User: The target is a PQQ-like domain protein from Leptospira: MVIHRYDSEGKQLWKKKLGSPNVEDMAISILKLSDGNLLLSGGISGPSSQAVWLLKFSPKGETIWETKQRLGGHNFMGPIIESPDQGFFGVLSDGEGPMIVVKFDSNGRKIWEKKHSQRLYMANKILKNDKGYVILSYTKKKPAQYIDALLIQMDWDGNVSKEALRKNFP

The starting minibinder is: MTEEERFEHVRKNYELAELAKKSGTNFVVVGDDKGSIWVPAPPADNFESLDEEIKKRVFDYAAEGYTNVYYEP

Structure prediction before any mutation:
Amino acid sequence: MVIHRYDSEGKQLWKKKLGSPNVEDMAISILKLSDGNLLLSGGISGPSSQAVWLLKFSPKGETIWETKQRLGGHNFMGPIIESPDQGFFGVLSDGEGPMIVVKFDSNGRKIWEKKHSQRLYMANKILKNDKGYVILSYTKKKPAQYIDALLIQMDWDGNVSKEALRKNFP
Amino acid sequence: MTEEERFEHVRKNYELAELAKKSGTNFVVVGDDKGSIWVPAPPADNFESLDEEIKKRVFDYAAEGYTNVYYEP
Repeated sequence: MVIHRYDSEGKQLWKKKLGSPNVEDMAISILKLSDGNLLLSGGISGPSSQAVWLLKFSPKGETIWETKQRLGGHNFMGPIIESPDQGFFGVLSDGEGPMIVVKFDSNGRKIWEKKHSQRLYMANKILKNDKGYVILSYTKKKPAQYIDALLIQMDWDGNVSKEALRKNFP
Repeated sequence: MTEEERFEHVRKNYELAELAKKSGTNFVVVGDDKGSIWVPAPPADNFESLDEEIKKRVFDYAAEGYTNVYYEP
């Protein structure tokens, strides 16, 4: 993976190759962490292996740790967020099957996963509030600017408590 | 963030995902108050070859303070 960093005026500050050499990788999400480092989530595919990819790196582009895990039959991690315990919470969605949520420890290793009946075309982002996690997603792709947008409230254990759906949004 | 702002975030991310698809490449952007970091999907160098309108939209997204940009796999 190559990471480009630009300033707010569009000037490139640096460009660095991250992740294991000679591996085809793809980033889906990136997160700023409370310790000032960054977490990249996505997938690794290749002739002999496919894995969910987590990469923690410094603002200078130095790798801190990297994990590769097959989770729930998926090879790509969607959006991810830092949990209050400094672990991570992520969403797996492929647009076809059920949504899977995953809890990781602070070293990016799976603690648990939960399968849900919701079917997301794309999960965009995870937010936190006083009740748990909020997943921002769309469940149906539409021509042009219309989507079926879905917001999902979860508790800290990854159980769904509330949903809000807007069909043909905006 | 209000419920309306959450829905607007979904809409903006969808627009960027459609631009990435139209360009034949994927990209990820991190917006912050001091600069933008993005992690382009492979092949990463294709971002620099994108149409200037698409690049401008990506930088405008980052300048608005969005920390994640998703694309369709």

Model: All structures and binding effects discussed here come from computational prediction, not laboratory measurement.

User: For the first round, does R11H/P73G disrupt the binder's association with the target?

Model: Yes, predicted association is severely disrupted, so the starting design remains the current lead. Binder Arg11 originally rests against target Phe169 and Pro170, while binder Pro73 only grazes target Met122. The variant has no reliable pose, so its contacts cannot explain the loss.

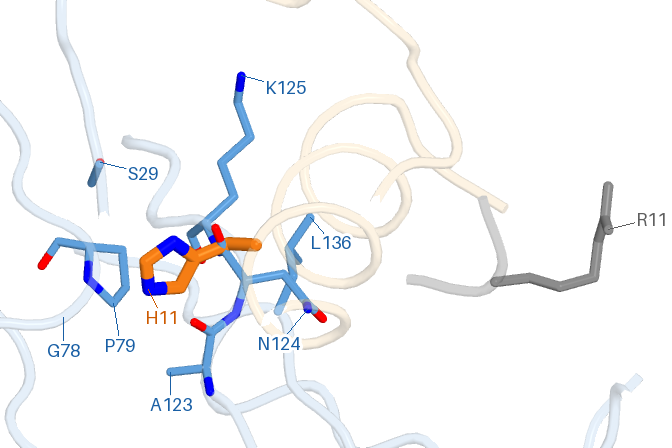
R11H overlaid on the earlier pose near target Asn124, Lys125 and Leu136, with the old side chain gray, the new one orange and target residues blue. Only one of the repeated predictions is pictured each time, with dashes for its possible hydrogen bonds; the description keeps to bonds found in a majority of the models.

User: True or false: K21R/F59Y weakens binding.

Model: True, predicted binding is much weaker. Binder Lys21 sits near the like-charged target Lys141, and binder Phe59 lies against target Tyr6 and Gly10. Arginine keeps the positive charge and tyrosine adds a hydroxyl that may fit poorly, but the new pose is too uncertain to tell.

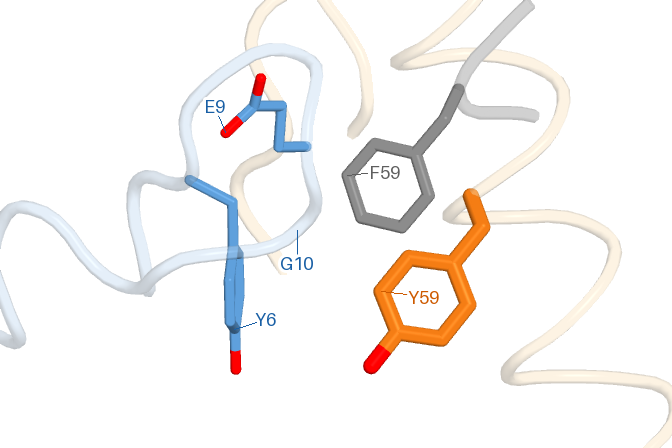
F59Y beside target Tyr6, Glu9 and Gly10.

User: Does S36D/A41T give the target a stronger partner than the current lead?

Model: Yes, a stronger predicted partner, and it becomes the lead. In the binder's second strand, position 36 trades a backbone hydrogen bond with target Tyr6 for a salt bridge to target Arg5. Position 41 leaves target Met26 and, as threonine, hydrogen-bonds to target His4 and the Val2 backbone. The strand seems to slide into a new pairing with the target's strand.

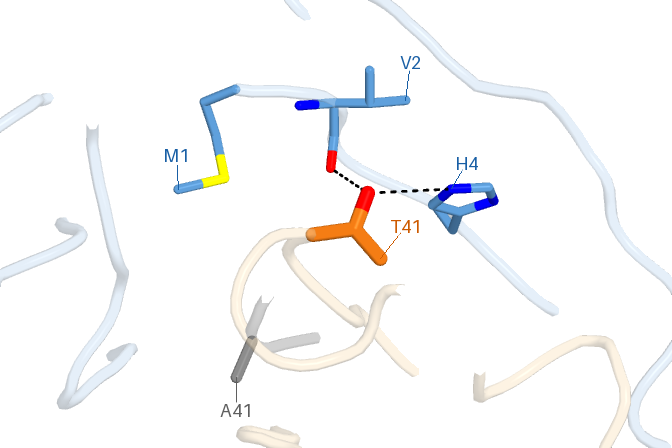
A41T near target Met1, Val2 and His4, with the old binder overlaid on the new pose.

User: Does P40V/E48D disrupt association?

Model: No, the model favors association, and both mutations carry forward. Binder Val40 keeps proline's contacts with target Met1 and Leu40 and swaps Ala27 and Ile30 for Ile3; valine also generally suits strands better. In a binder loop, Glu48 merely leans on target His4, whereas Asp48 hydrogen-bonds to target His4 and Tyr6 and forms a salt bridge with Lys15. Either could account for the gain.

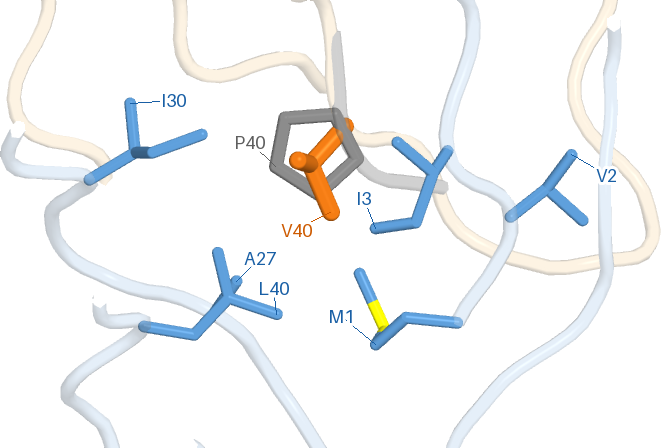
P40V among target Met1, Ile3, Ala27 and Leu40.

User: True or false: V10W/T41Y makes a weaker binder.

Model: False; predicted binding barely shifts, and the lead stands. In the binder's first helix, Trp10 extends valine's footprint on target Leu136, Tyr138 and Phe169 to neighbors including Ile147 and Pro170. Binder Tyr41 preserves threonine's hydrogen bonds to target Val2 and His4. The wider contact brings no net benefit.

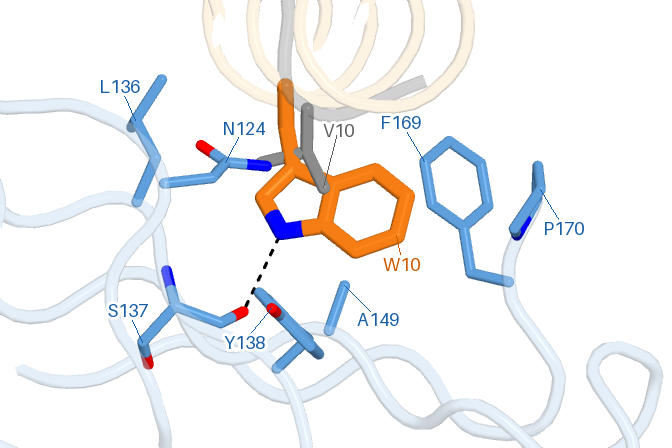
V10W with target Leu136, Tyr138, Phe169 and Pro170.

User: Would F7N/V10A give the target a stronger partner?

Model: No, a weaker one in the prediction. Binder Phe7 covers target Ala149, Leu151, Ala164, Arg166 and Phe169, but asparagine only brushes Arg166. Binder Ala10 loses target Leu136, despite gaining a backbone hydrogen bond to Tyr138. Both mutations remove hydrophobic surface, the likely cost.

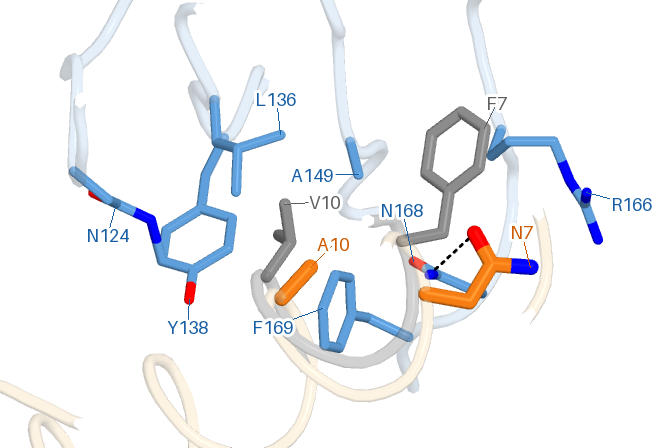
V10A and F7N near target Leu136, Tyr138, Arg166 and Phe169.

User: Does E4W/Y14L disrupt association?

Model: Yes, the modelled association suffers. Binder Trp4 still touches target Arg166 but cannot make glutamate's salt bridge. Binder Leu14 meets target Tyr138 and Ile147 as tyrosine does. The lost charge pair is a plausible cause, though the missing ring could matter too.

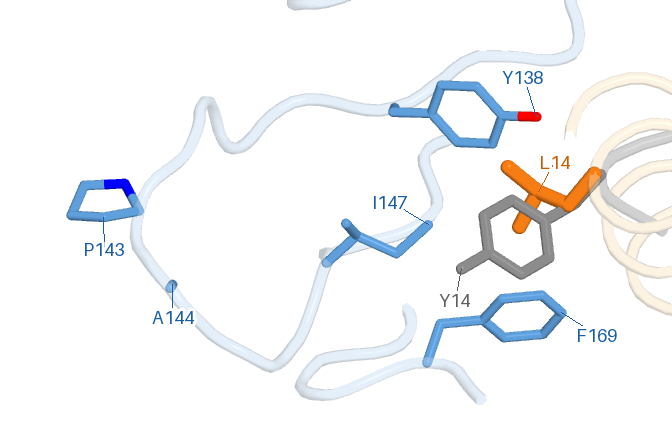
Y14L beside target Tyr138 and Ile147.

User: True or false: R6V/T41V weakens binding.

Model: True, binding is computed to weaken. Binder position 6 stays on target Leu151 while exchanging Val134 for Leu127 and Leu136. Binder Val41 keeps the backbone pairing with target Val2 but loses its contact and hydrogen bond with His4. Threonine and tyrosine both offer a hydroxyl, so its absence may contribute.

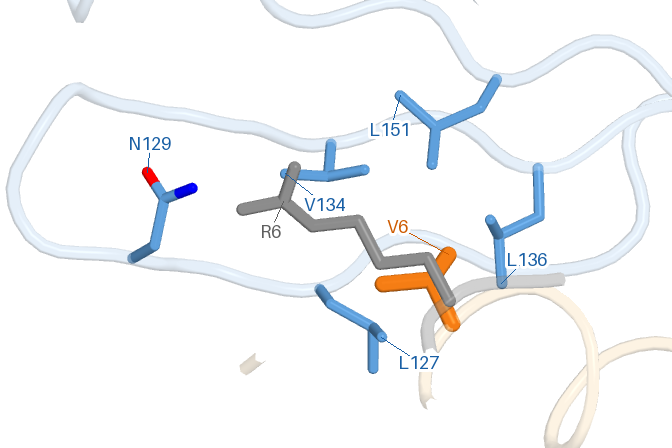
R6V near target Leu127, Val134, Leu136 and Leu151.

User: Does R6P/F7R make a stronger partner than the current lead?

Model: No, it is predicted to be weaker. Binder Arg7 retains only target Phe169 from phenylalanine's patch, and the salt bridge from binder Glu4 to target Arg166 disappears. Binder Pro6 shifts from target Val134 to Leu136, and proline may also strain the helix.

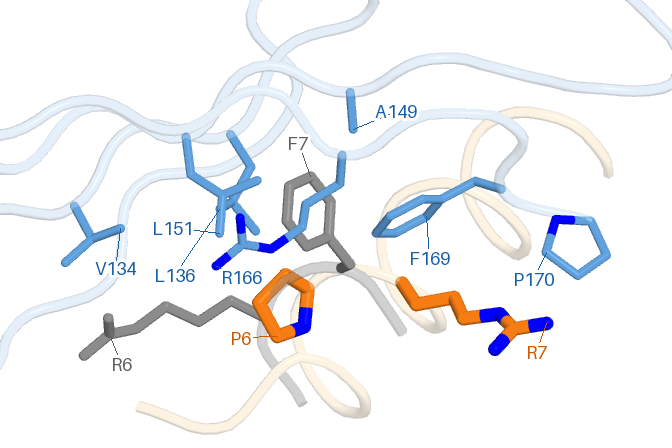
F7R and R6P near target Leu136, Leu151, Arg166 and Phe169.

User: Does E18N/P73D disrupt association?

Model: No, predicted association is essentially unaffected, and the lead is kept. Neither binder position holds a steady target contact beforehand. Afterward, Asn18 just skims target Lys140 and binder Asp73 remains unengaged.

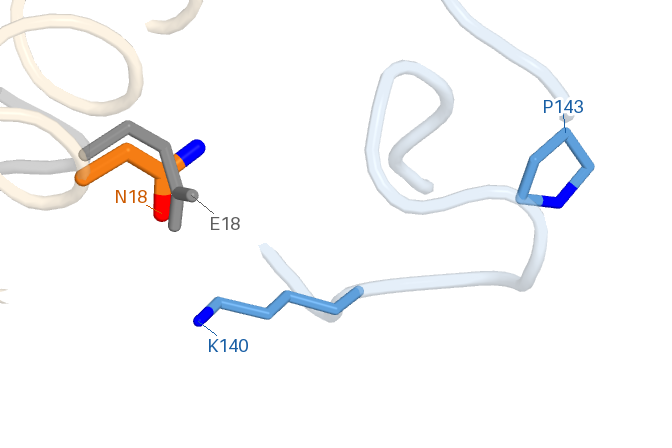
E18N near target Lys140 and Pro143.

User: True or false: T41F/D48E makes a weaker binder.

Model: True, much weaker in the model. Binder Phe41 touches target His4 but loses the hydrogen bonds to it and to the Val2 backbone. Binder Glu48 keeps the salt bridge with target Lys15 but drops aspartate's hydrogen bonds to His4 and Tyr6. Losing this polar network probably explains the decline.

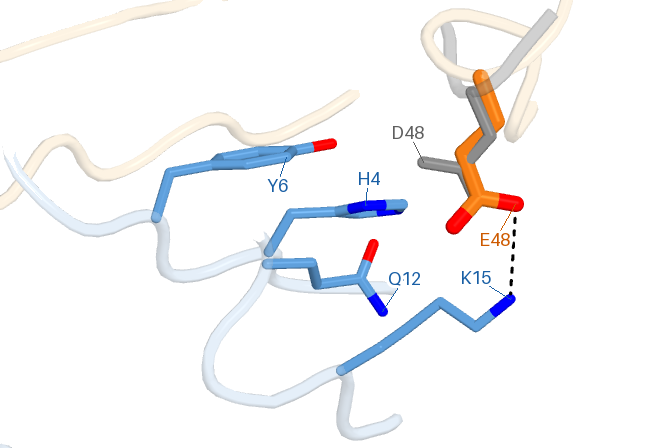
D48E with target His4, Tyr6 and Lys15.

User: Does H9I/D51S give the target a stronger partner?

Model: Yes, a stronger one by prediction, and it takes over as lead. Binder Ile9 meets target Lys125 and Leu136 just as histidine does, perhaps better suiting their nonpolar parts, and binder Asn13 gains a hydrogen bond to the target's Asn124 backbone. Binder position 51 has no steady contact either way. Some polar contacts elsewhere vanish, so the source of the gain is uncertain.

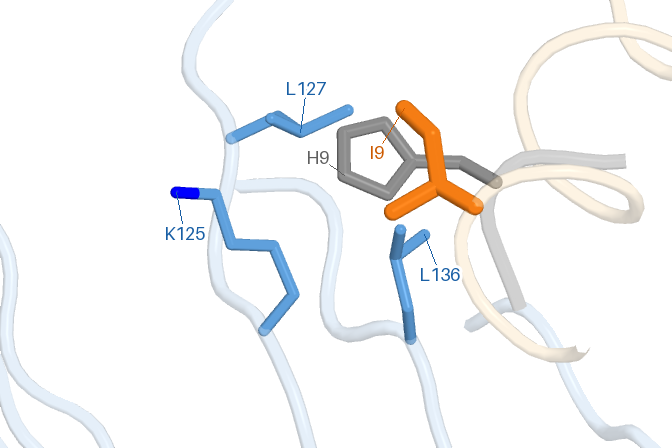
H9I beside target Lys125, Leu127 and Leu136.

User: Does F7H/E8R disrupt association?

Model: Yes, disruption is predicted. Binder His7 hydrogen-bonds to target Arg166 but gives up phenylalanine's contacts with Ala149, Leu151, Ala164 and Phe169. Binder position 8 stays out of steady contact, which suggests that a polar ring is a poor substitute at position 7.

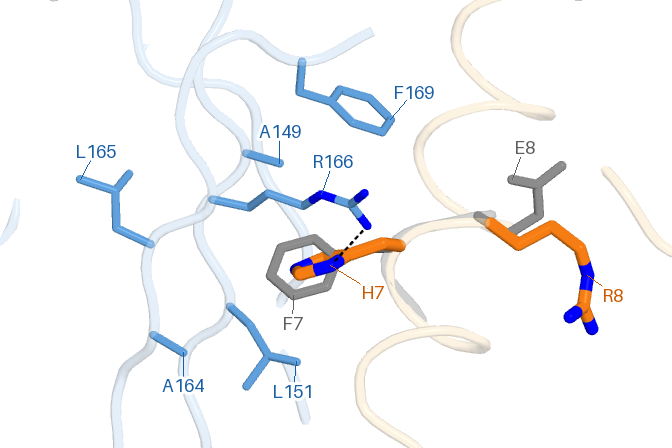
F7H and E8R near target Ala149, Leu151, Arg166 and Phe169.

User: True or false: I9M/D32E weakens binding.

Model: False; computed binding hardly moves, so the lead is unchanged. Binder Met9 adds target Leu127 to isoleucine's contacts, and Glu32, in the binder's first strand, turns a simple contact with target Lys32 into a salt bridge. Losses elsewhere, including binder Asn13's hydrogen bond, may offset these gains.

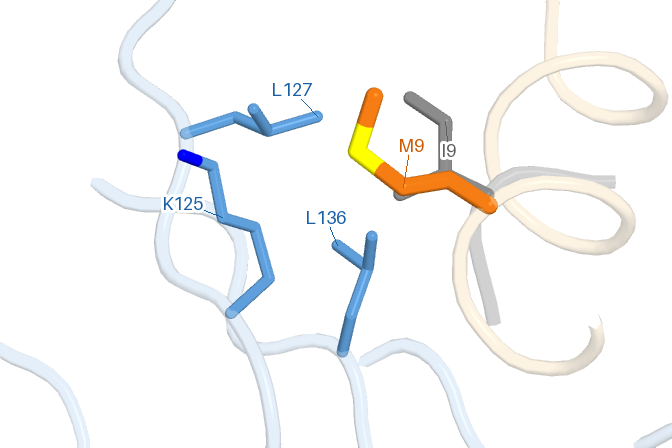
I9M with target Lys125, Leu127 and Leu136.

User: Would G35N/D36K make a stronger partner?

Model: No, a far weaker predicted partner. Binder Asn35 keeps glycine's backbone bond to target Ser8. Binder Lys36 reaches target Leu13, but replaces the salt bridge to Arg5 with a like-charge encounter, making repulsion the likeliest explanation.

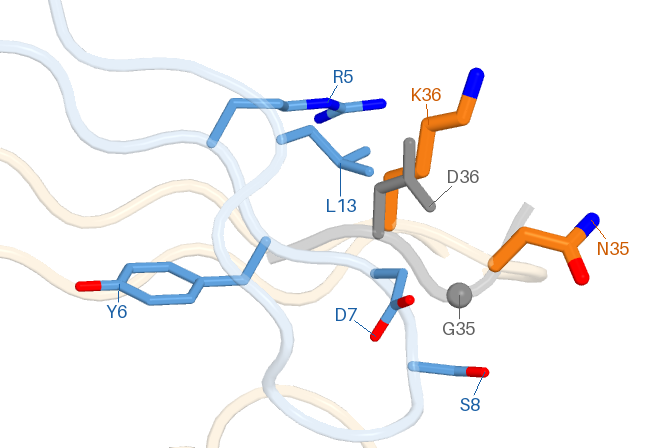
D36K and G35N near target Arg5, Ser8 and Leu13.

User: Does F7L/F59Q disrupt association?

Model: Yes, modelled association drops sharply. Binder Leu7 holds target Leu151, Arg166 and Phe169 but misses Ala149 and Ala164. In the binder's second helix, Gln59 abandons target Tyr6 and Gly10 for a hydrogen bond to the Asp7 backbone. Either ring's removal could be responsible.

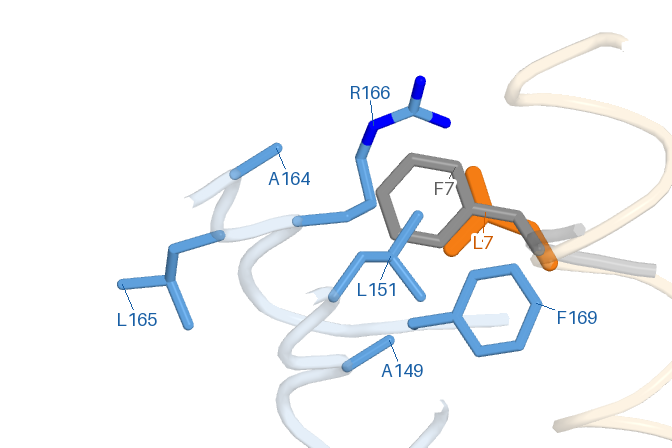
F7L among target Ala149, Leu151, Ala164, Arg166 and Phe169.

User: True or false: R11Y/T67S makes a weaker binder.

Model: False; predicted binding stays about level, and the lead holds. Binder Tyr11 keeps arginine's contacts with target Phe169 and Pro170 and adds Ile147. The binder's loop position 67 is marginal before and after, grazing target Lys125. Binder Tyr71 loses hydrogen bonds to the target backbone, possibly cancelling any gain.

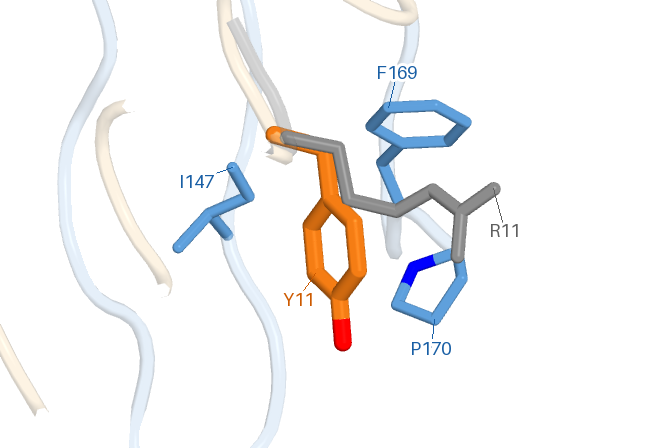
R11Y with target Ile147, Phe169 and Pro170.

User: Does V28A/F47M give the target a stronger partner?

Model: No, it is expected to be much weaker. Val28, in the binder's first strand, spans target Ala27 through Ile30, whereas alanine reaches only Ser29. Binder Phe47 sits against target Tyr6, which methionine scarcely touches. Both losses of nonpolar contact may contribute.

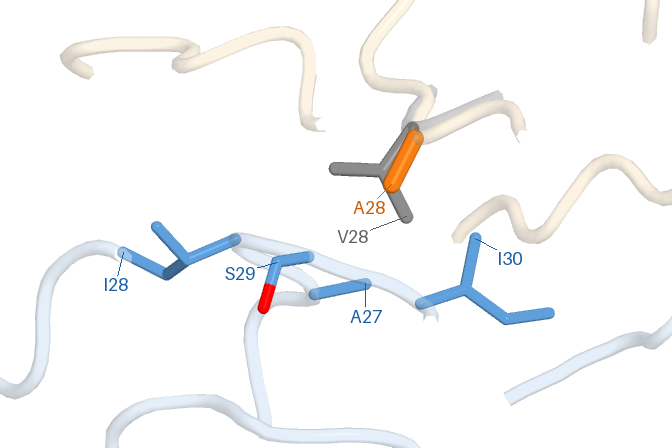
V28A beside target Ala27, Ile28, Ser29 and Ile30.

User: Which design comes out best overall?

Model: The lead carrying H9I/S36D/P40V/A41T/E48D/D51S, predicted to bind far better than the start, with a confidently modelled interface.

Its sequence is: MTEEERFEIVRKNYELAELAKKSGTNFVVVGDDKGDIWVVTPPADNFDSLSEEIKKRVFDYAAEGYTNVYYEP

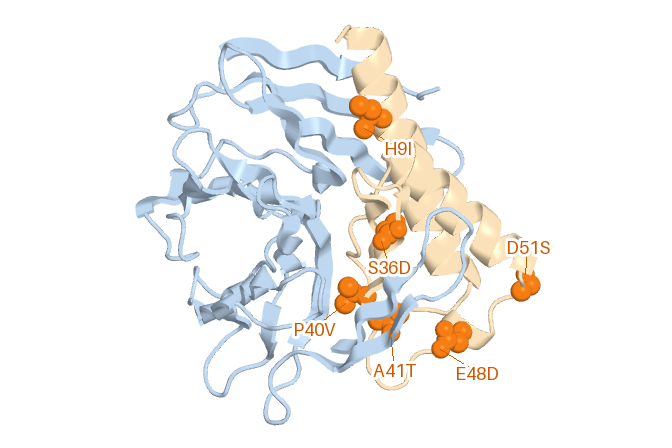
The final complex, with the target pale blue, the binder pale orange and side chains that differ from the start as orange spheres.

User: What does this target want from a binder?

Model: The predictions favor a binder strand paired with the target's backbone from Val2 to Ser8. Along it, they favor an acid at binder position 36 facing target Arg5, valine at 40 against target Met1, Ile3 and Leu40, and a hydrogen-bonding side chain at 41 for target His4. Nearby, binder Asp48 pairs with target Lys15.

They also favor a helix with nonpolar residues at binder positions 9 and 10 over target Leu136, Phe7 on the patch around target Leu151 and Phe169, and Glu4 beside target Arg166. Binder Val28 over target Ile28 and Ile30, and binder Phe47 and Phe59 against target Tyr6, look worth keeping.

The predictions discourage replacing binder Phe7 or Phe59, trimming hydrophobic contacts, placing positive charge at position 36 and removing the hydroxyl at 41. Because the mutations come in pairs, each single-position preference remains an inference.